Q: What part of the target's surface does the binder cover? The target is a RidA family protein from the Burkholderia cepacia complex, and the binder is an 83-residue minibinder.

Target sequence: MGYARGKRVGNHVFIAGCVASDGSAEVIGSNAYDQTRFIIDKIERYLNELGAELDDVVSTTTHLTGFDHFDGYCRAFSERFGEIRPVNTTVAVASLVDPGHFVEITAIAIVDD

Starting binder: MLEELKEKFRENPNPRNFNYAVGRIQSYAEENGLSEEELKEMLYEMAEVAKETGAIEEIYEKYKRKGGEINKIIFKFLEELMQ

The predicted pose of the binder on its target:
Amino acid sequence: MGYARGKRVGNHVFIAGCVASDGSAEVIGSNAYDQTRFIIDKIERYLNELGAELDDVVSTTTHLTGFDHFDGYCRAFSERFGEIRPVNTTVAVASLVDPGHFVEITAIAIVDD
Amino acid sequence: MLEELKEKFRENPNPRNFNYAVGRIQSYAEENGLSEEELKEMLYEMAEVAKETGAIEEIYEKYKRKGGEINKIIFKFLEELMQ
Repeated sequence: MGYARGKRVGNHVFIAGCVASDGSAEVIGSNAYDQTRFIIDKIERYLNELGAELDDVVSTTTHLTGFDHFDGYCRAFSERFGEIRPVNTTVAVASLVDPGHFVEITAIAIVDD
Repeated sequence: MLEELKEKFRENPNPRNFNYAVGRIQSYAEENGLSEEELKEMLYEMAEVAKETGAIEEIYEKYKRKGGEINKIIFKFLEELMQ
């Protein structure tokens, strides 16, 4: 596919939607809490590689495959973003690309120089 | 790869450049199927360079607050090296 996992334009950093995958065919984590923890670590890694950090995140969008995943997702999200407090949209979608993924998160960061 | 990251960090040793190196190490480990222990060894070597350059205290203060399993491991390494 023709997309980048992360892209920086000036001080703006865009992270493509991340799911709990390490490049294998397997889903990392059997529940939304564990999947979200993995996803946020993955987002942080991509931010770091672009000269940003998690504290720079201003906006997130979350796609869930159902709201029965909401509580687990919220717990993991709050552990990492509870003090950063990006704006967020969370919606339920019909499916993600692979059926074992319950959570997808995209992020936008702005780096203050 | 690791020696190149170390040299690049030595040129401008600060928390954001340390984070860059950590991110690159994690990506390298995933791309090459490295074990958890191999990843930790590379991260420990980067923490040693942070000490060598005198940037370790500033980086430690940043990592003190970071969540996440990898960041907690790095914090432990920084803490050990500062003693």

A: It covers a polar, highly charged patch. A target helix presents R37, E44, R45, N48 and E49, with D22, G51, E53, D56 and R80 nearby. The structures and binding effects discussed here all come from computation, and none is measured.

Q: Each trial alters the best binder so far, the baseline. With S to F at position 27, does the binder hold the target more tightly?

A: No, predicted binding is far weaker. S27, in the binder's second helix, hydrogen bonds to the target's E49. Phenylalanine cannot make that bond and is much bulkier, which may be why the variant has no reliable placement on the target.

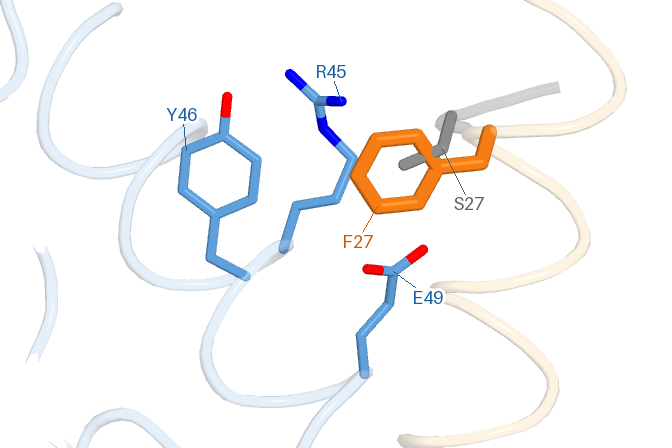
S to F at position 27 beside the target's R45, Y46 and E49, with the old side chain gray, the new one orange and target residues blue. Here and below, any dashes link polar atoms that lie close in one sampled model; some don't hold up in repeat predictions, and the text doesn't count them.

Q: What is the expected affinity change for R to K at position 24?

A: A predicted decrease. R24, in the same helix, rests against the target's E49 and forms a salt bridge with it. Lysine still touches E49 but loses the bridge, so charge alone seems insufficient without arginine's reach and broad tip. A new salt bridge from the binder's R16 to the target's D113 does not compensate.

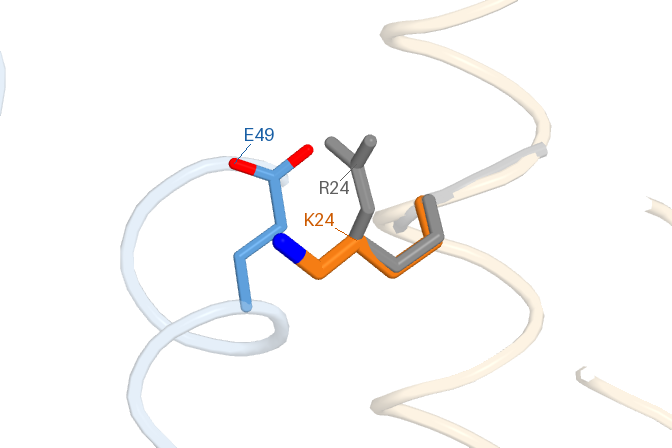
R to K at position 24, with the target's E49.

Q: What's the likely effect of E to R at position 30?

A: Likely a loss in binding. E30, further along the second helix, lies against the target's D22 and forms a salt bridge with its R45. Arginine bridges to D22 instead, but brings a positive charge close to R45, and that repulsion plausibly outweighs the new pairing.

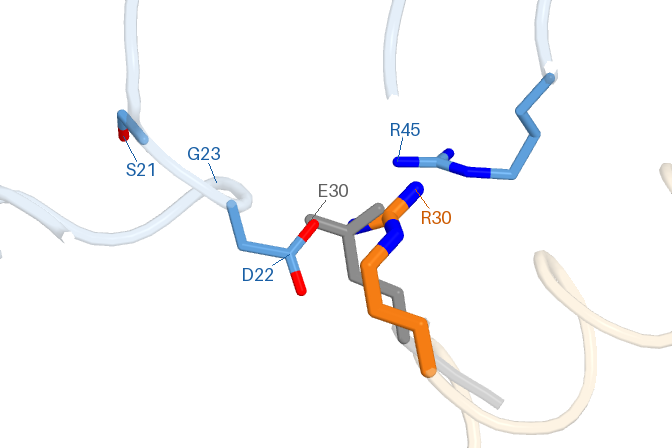
E to R at position 30, near the target's D22 and R45.

Q: Does R to Y at position 16 tighten binding?

A: No, the prediction is much weaker binding. R16, early in the second helix, hydrogen bonds to the backbone of the target's G51 and forms salt bridges with its E53 and D56. Tyrosine offers these acids no positive charge, and no convincing complex emerges.

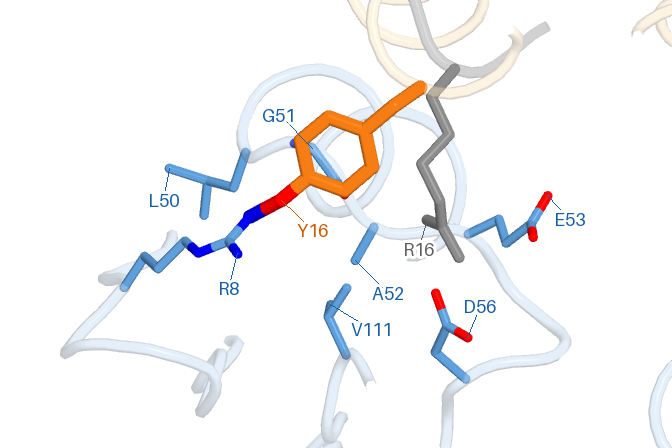
R to Y at position 16, with target residues including G51, E53 and D56.

Q: How is affinity expected to change with E to L at position 30?

A: It is predicted to rise. The salt bridge to the target's R45 disappears, and leucine only grazes that residue. With the target's D22 and R45 both close, either charge at position 30 probably meets repulsion as well as attraction, which a neutral side chain avoids. L30 joins the baseline.

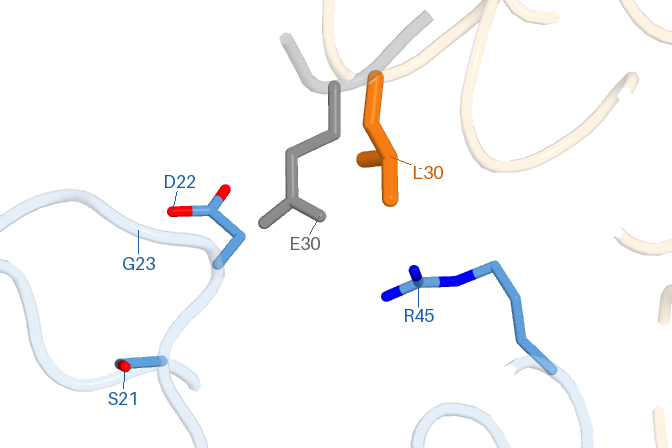
E to L at position 30, near the target's D22 and R45.

Q: What is likely from combining G to N at position 23, S to R at position 27 and G to E at position 67?

A: Likely a large loss. In the second helix, G23 lightly brushes the target's R45, N48 and E49, while S27 now hydrogen bonds to both R45 and E49. G67, in a binder loop, makes a backbone hydrogen bond to the target's R80. The variant cannot be placed with confidence. Every replacement adds bulk, so crowding is plausible, but none can be singled out.

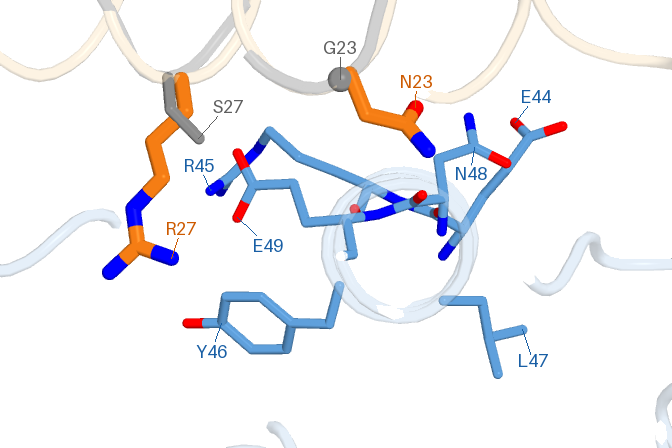
S to R at position 27 and G to N at position 23, laid onto the earlier design's pose, with target residues including R45, N48 and E49.

Q: Is binding tighter with N to S at position 19, S to P at position 27 and A to V at position 55?

A: No, it is computed to be far weaker, and the binding arrangement is uncertain. N19, in the second helix, lies against the target's N48 and hydrogen bonds to its E53. The binder's A55, in the fourth helix, has no lasting target contact. Proline removes the S27 hydroxyl and tends to disrupt helices, making it a suspect, though the trial does not isolate it.

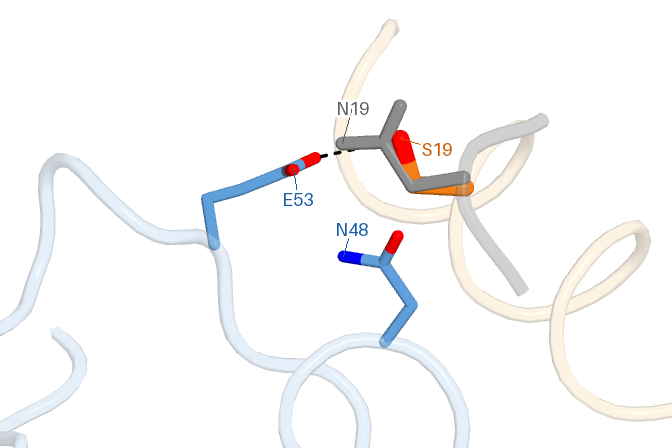
N to S at position 19, with the target's N48 and E53.

Q: What affinity change is expected for R to F at position 16?

A: A large predicted decrease. In this baseline, R16 bonds to the target's G51 backbone and pairs with its D56 and D113. Phenylalanine has neither the charge nor the hydrogen bond donors for that, and like tyrosine it yields no dependable pose.

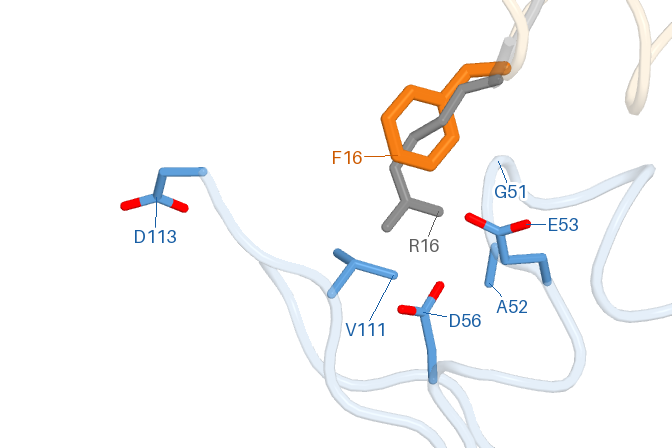
R to F at position 16, with target residues including G51, D56 and D113.

Q: What's the likely effect of S to N at position 27?

A: Likely a large loss. Yet asparagine keeps serine's hydrogen bonds to the target's R45 and E49 and also presses against E49, while the binder's L30 settles against R45. These contacts do not explain the drop. The site may simply have little room for anything larger than serine.

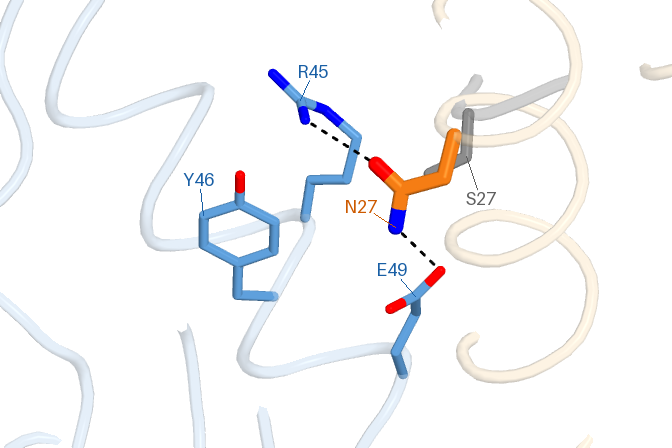
S to N at position 27, with the target's R45, Y46 and E49.

Q: Does the variant with N to R at position 71 bind more tightly than the baseline?

A: No, modelled binding is far weaker. N71, in the binder's fifth helix, hydrogen bonds to the target's E44. Arginine might seem a natural partner for that acid, but no trustworthy complex is found. Its length may be the obstacle, or its charge near the target's R80.

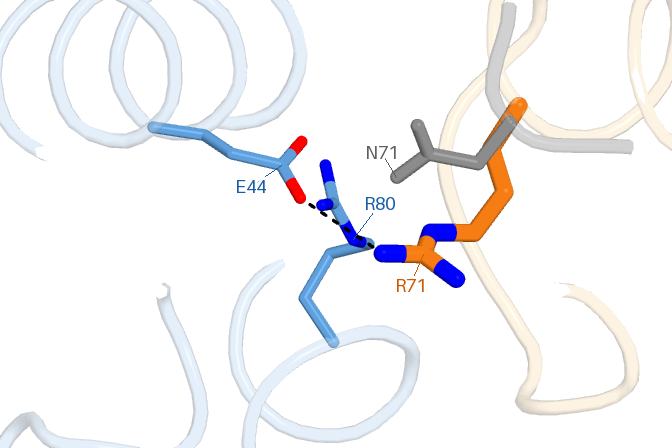
N to R at position 71, with the target's E44 and R80.

Q: What is the expected change for N to S at position 14, L to E at position 30 and F to A at position 75?

A: A predicted decrease in affinity. Neither N14, in a binder loop, nor F75, in the fifth helix, holds a steady target contact before or after replacement. Glutamate at position 30 regains the salt bridge to the target's R45 but puts a negative charge beside its D22. That fits the earlier preference for leucine, although the other replacements may contribute.

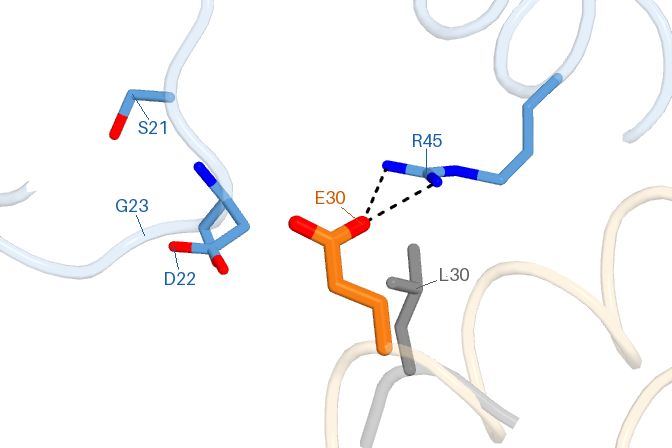
L to E at position 30, near the target's D22 and R45.

Q: What is likely with Y to I at position 20, Q to D at position 26 and E to R at position 69?

A: Likely a large loss, with no well-defined pose. From the second helix, Y20 lies against the target's E49 and Q26 against its R45. From the fifth, E69 forms a salt bridge with the target's R37. The replacements shorten the packing side chains and put a positive charge where R37 had an acidic partner. Their separate costs are unknown.

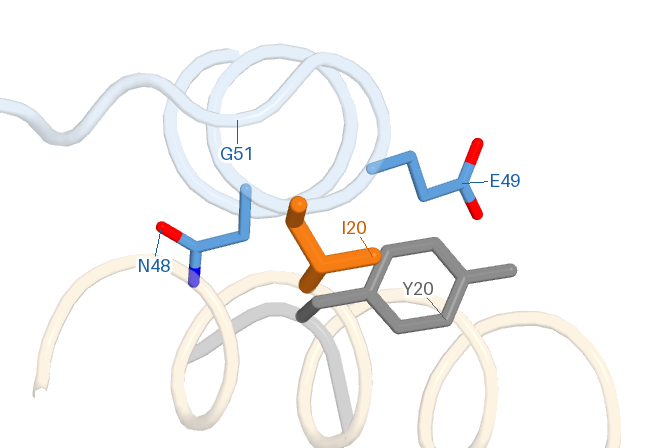
Y to I at position 20, with the target's N48, E49 and G51.

Q: Does K to Y at position 66 give tighter binding?

A: No, it is predicted to be much weaker. K66, in the binder's fourth helix, forms a salt bridge with the target's E53. The variant finds no convincing position on the target, which suggests that a neutral ring is a poor substitute for a flexible, positive side chain here.

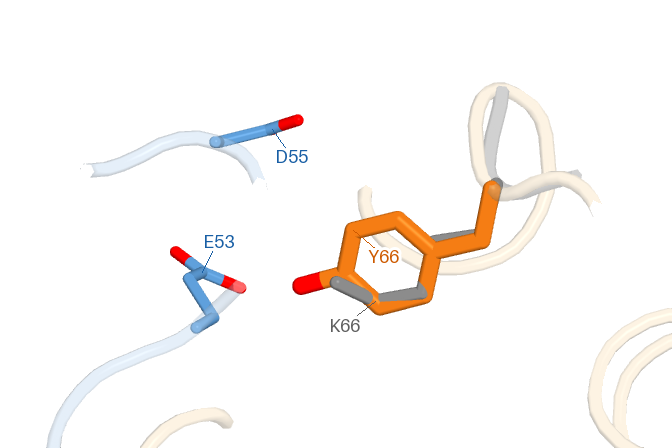
K to Y at position 66, laid onto the earlier design's pose, with the target's E53 and D55.

Q: How is affinity expected to respond to N to S at position 19, K to Y at position 66 and G to Y at position 67?

A: With a steep predicted fall. The baseline residues contact the target's N48, E53 and R80, whereas the variant cannot be reliably positioned. Tyrosine at position 66 already gives a large predicted loss alone, so this says little about the other replacements.

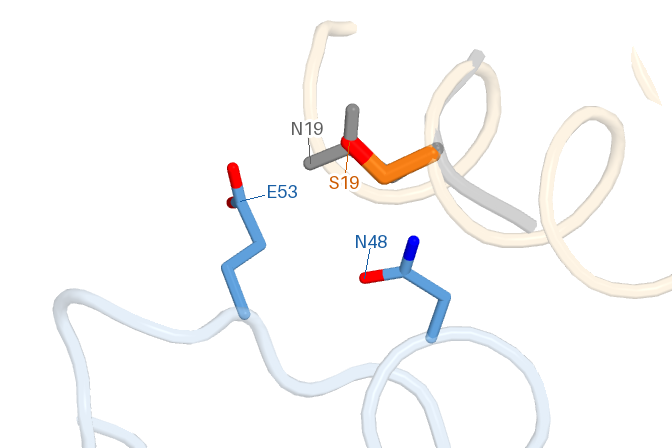
N to S at position 19, with the target's N48 and E53.

Q: What's the likely effect of N to A at position 19?

A: Likely a gain in binding. Asparagine's contact with the target's N48 and hydrogen bond to its E53 give way to alanine resting against E53. The binder's L30 also comes to lie against the target's R45. Alanine is small and favors helices, so it may steady the second helix and let it seat better. Serine appears here only in combinations, so it offers no fair comparison. A19 joins the baseline.

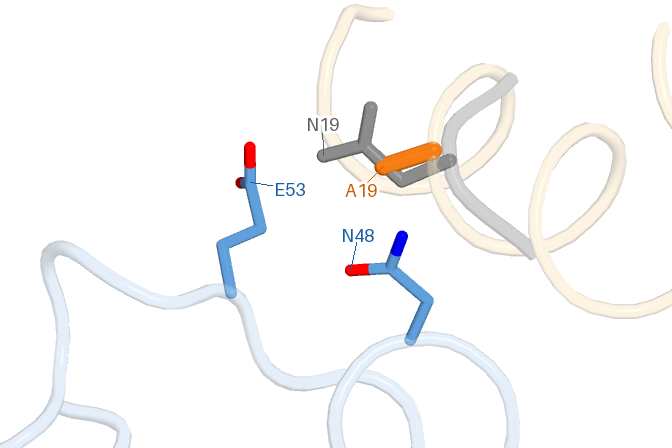
N to A at position 19, with the target's N48 and E53.

Q: Is binding tighter with K to E at position 76?

A: No, predicted binding is essentially unchanged. This position in the fifth helix has no steady target contact with either residue, which probably explains why reversing its charge matters so little. The baseline keeps K76.

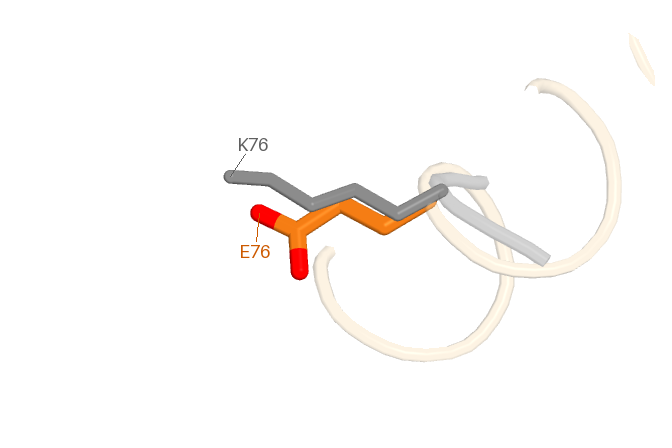
K to E at position 76, with no target residue close enough to draw.

Q: What is the expected affinity change for E to K at position 11, I to S at position 73 and F to A at position 75?

A: A predicted increase. Position 11 is in the first helix and the others are in the fifth, and none keeps up a target contact before or after. Elsewhere, the binder's R16 stops resting against the target's D113. The contacts do not account for the gain, and no single replacement can take the credit. All three enter the baseline.

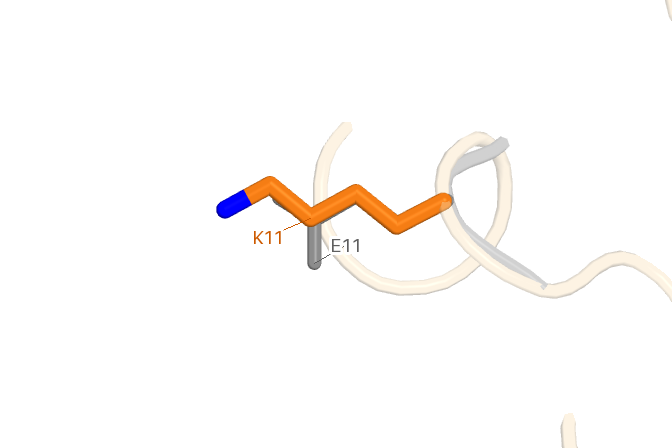
E to K at position 11, with no target residue close enough to draw.

Q: What's the likely effect of R to I at position 16?

A: Likely a large loss. Here R16 lies against the target's G51, bonds to its backbone and forms salt bridges with its E53 and D56. Isoleucine is short and nonpolar, and no credible pose results. As with the aromatic replacements, losing arginine's charge and hydrogen bonding is the probable cause.

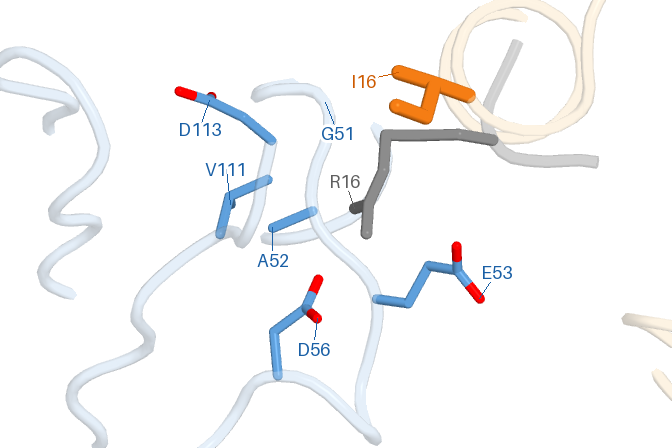
R to I at position 16, with target residues including G51, E53 and D56.

Q: Which design is best overall?

A: The one carrying E to K at position 11, N to A at 19, E to L at 30, I to S at 73 and F to A at 75. Its interface is modelled with confidence, and it is predicted to bind far better than the starting binder.

Final binder: MLEELKEKFRKNPNPRNFAYAVGRIQSYALENGLSEEELKEMLYEMAEVAKETGAIEEIYEKYKRKGGEINKSIAKFLEELMQ

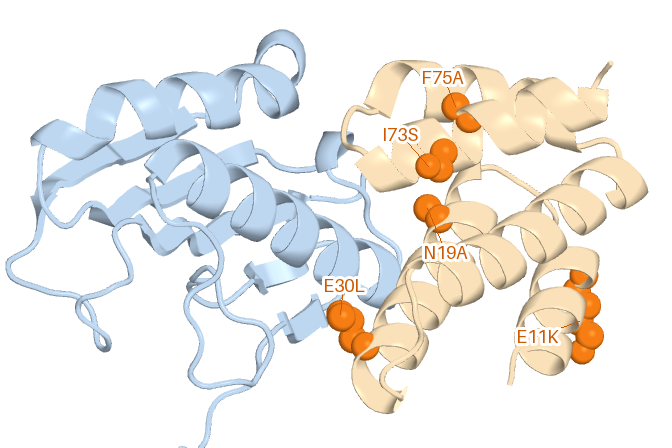
The whole final complex, with the target pale blue, the binder pale orange and side chains that differ from the start as orange spheres.

Q: What does this target want from a binder?

A: The predictions favor positive side chains facing the target's acidic patch: arginine at binder position 16 for G51, E53 and D56, and lysine at 66 for E53, which the binder's K62 also reaches in the final model. They favor serine at 27, bonding to the target's R45 and E49, and asparagine at 71, bonding to its E44. Arginine is preferred to lysine at 24, although its bridge to the target's E49 is not among the final contacts. Alanine suits position 19, and neutral leucine suits position 30, between the target's D22 and R45. The binder's Y20, Q26 and E69 also carry contacts, but are only tested together.

The predictions argue against uncharged replacements at 16, tyrosine at 66, larger residues at 27, arginine at 71 and either charge at 30. On this surface, a salt bridge seems worth having only when the neighboring charges suit it too.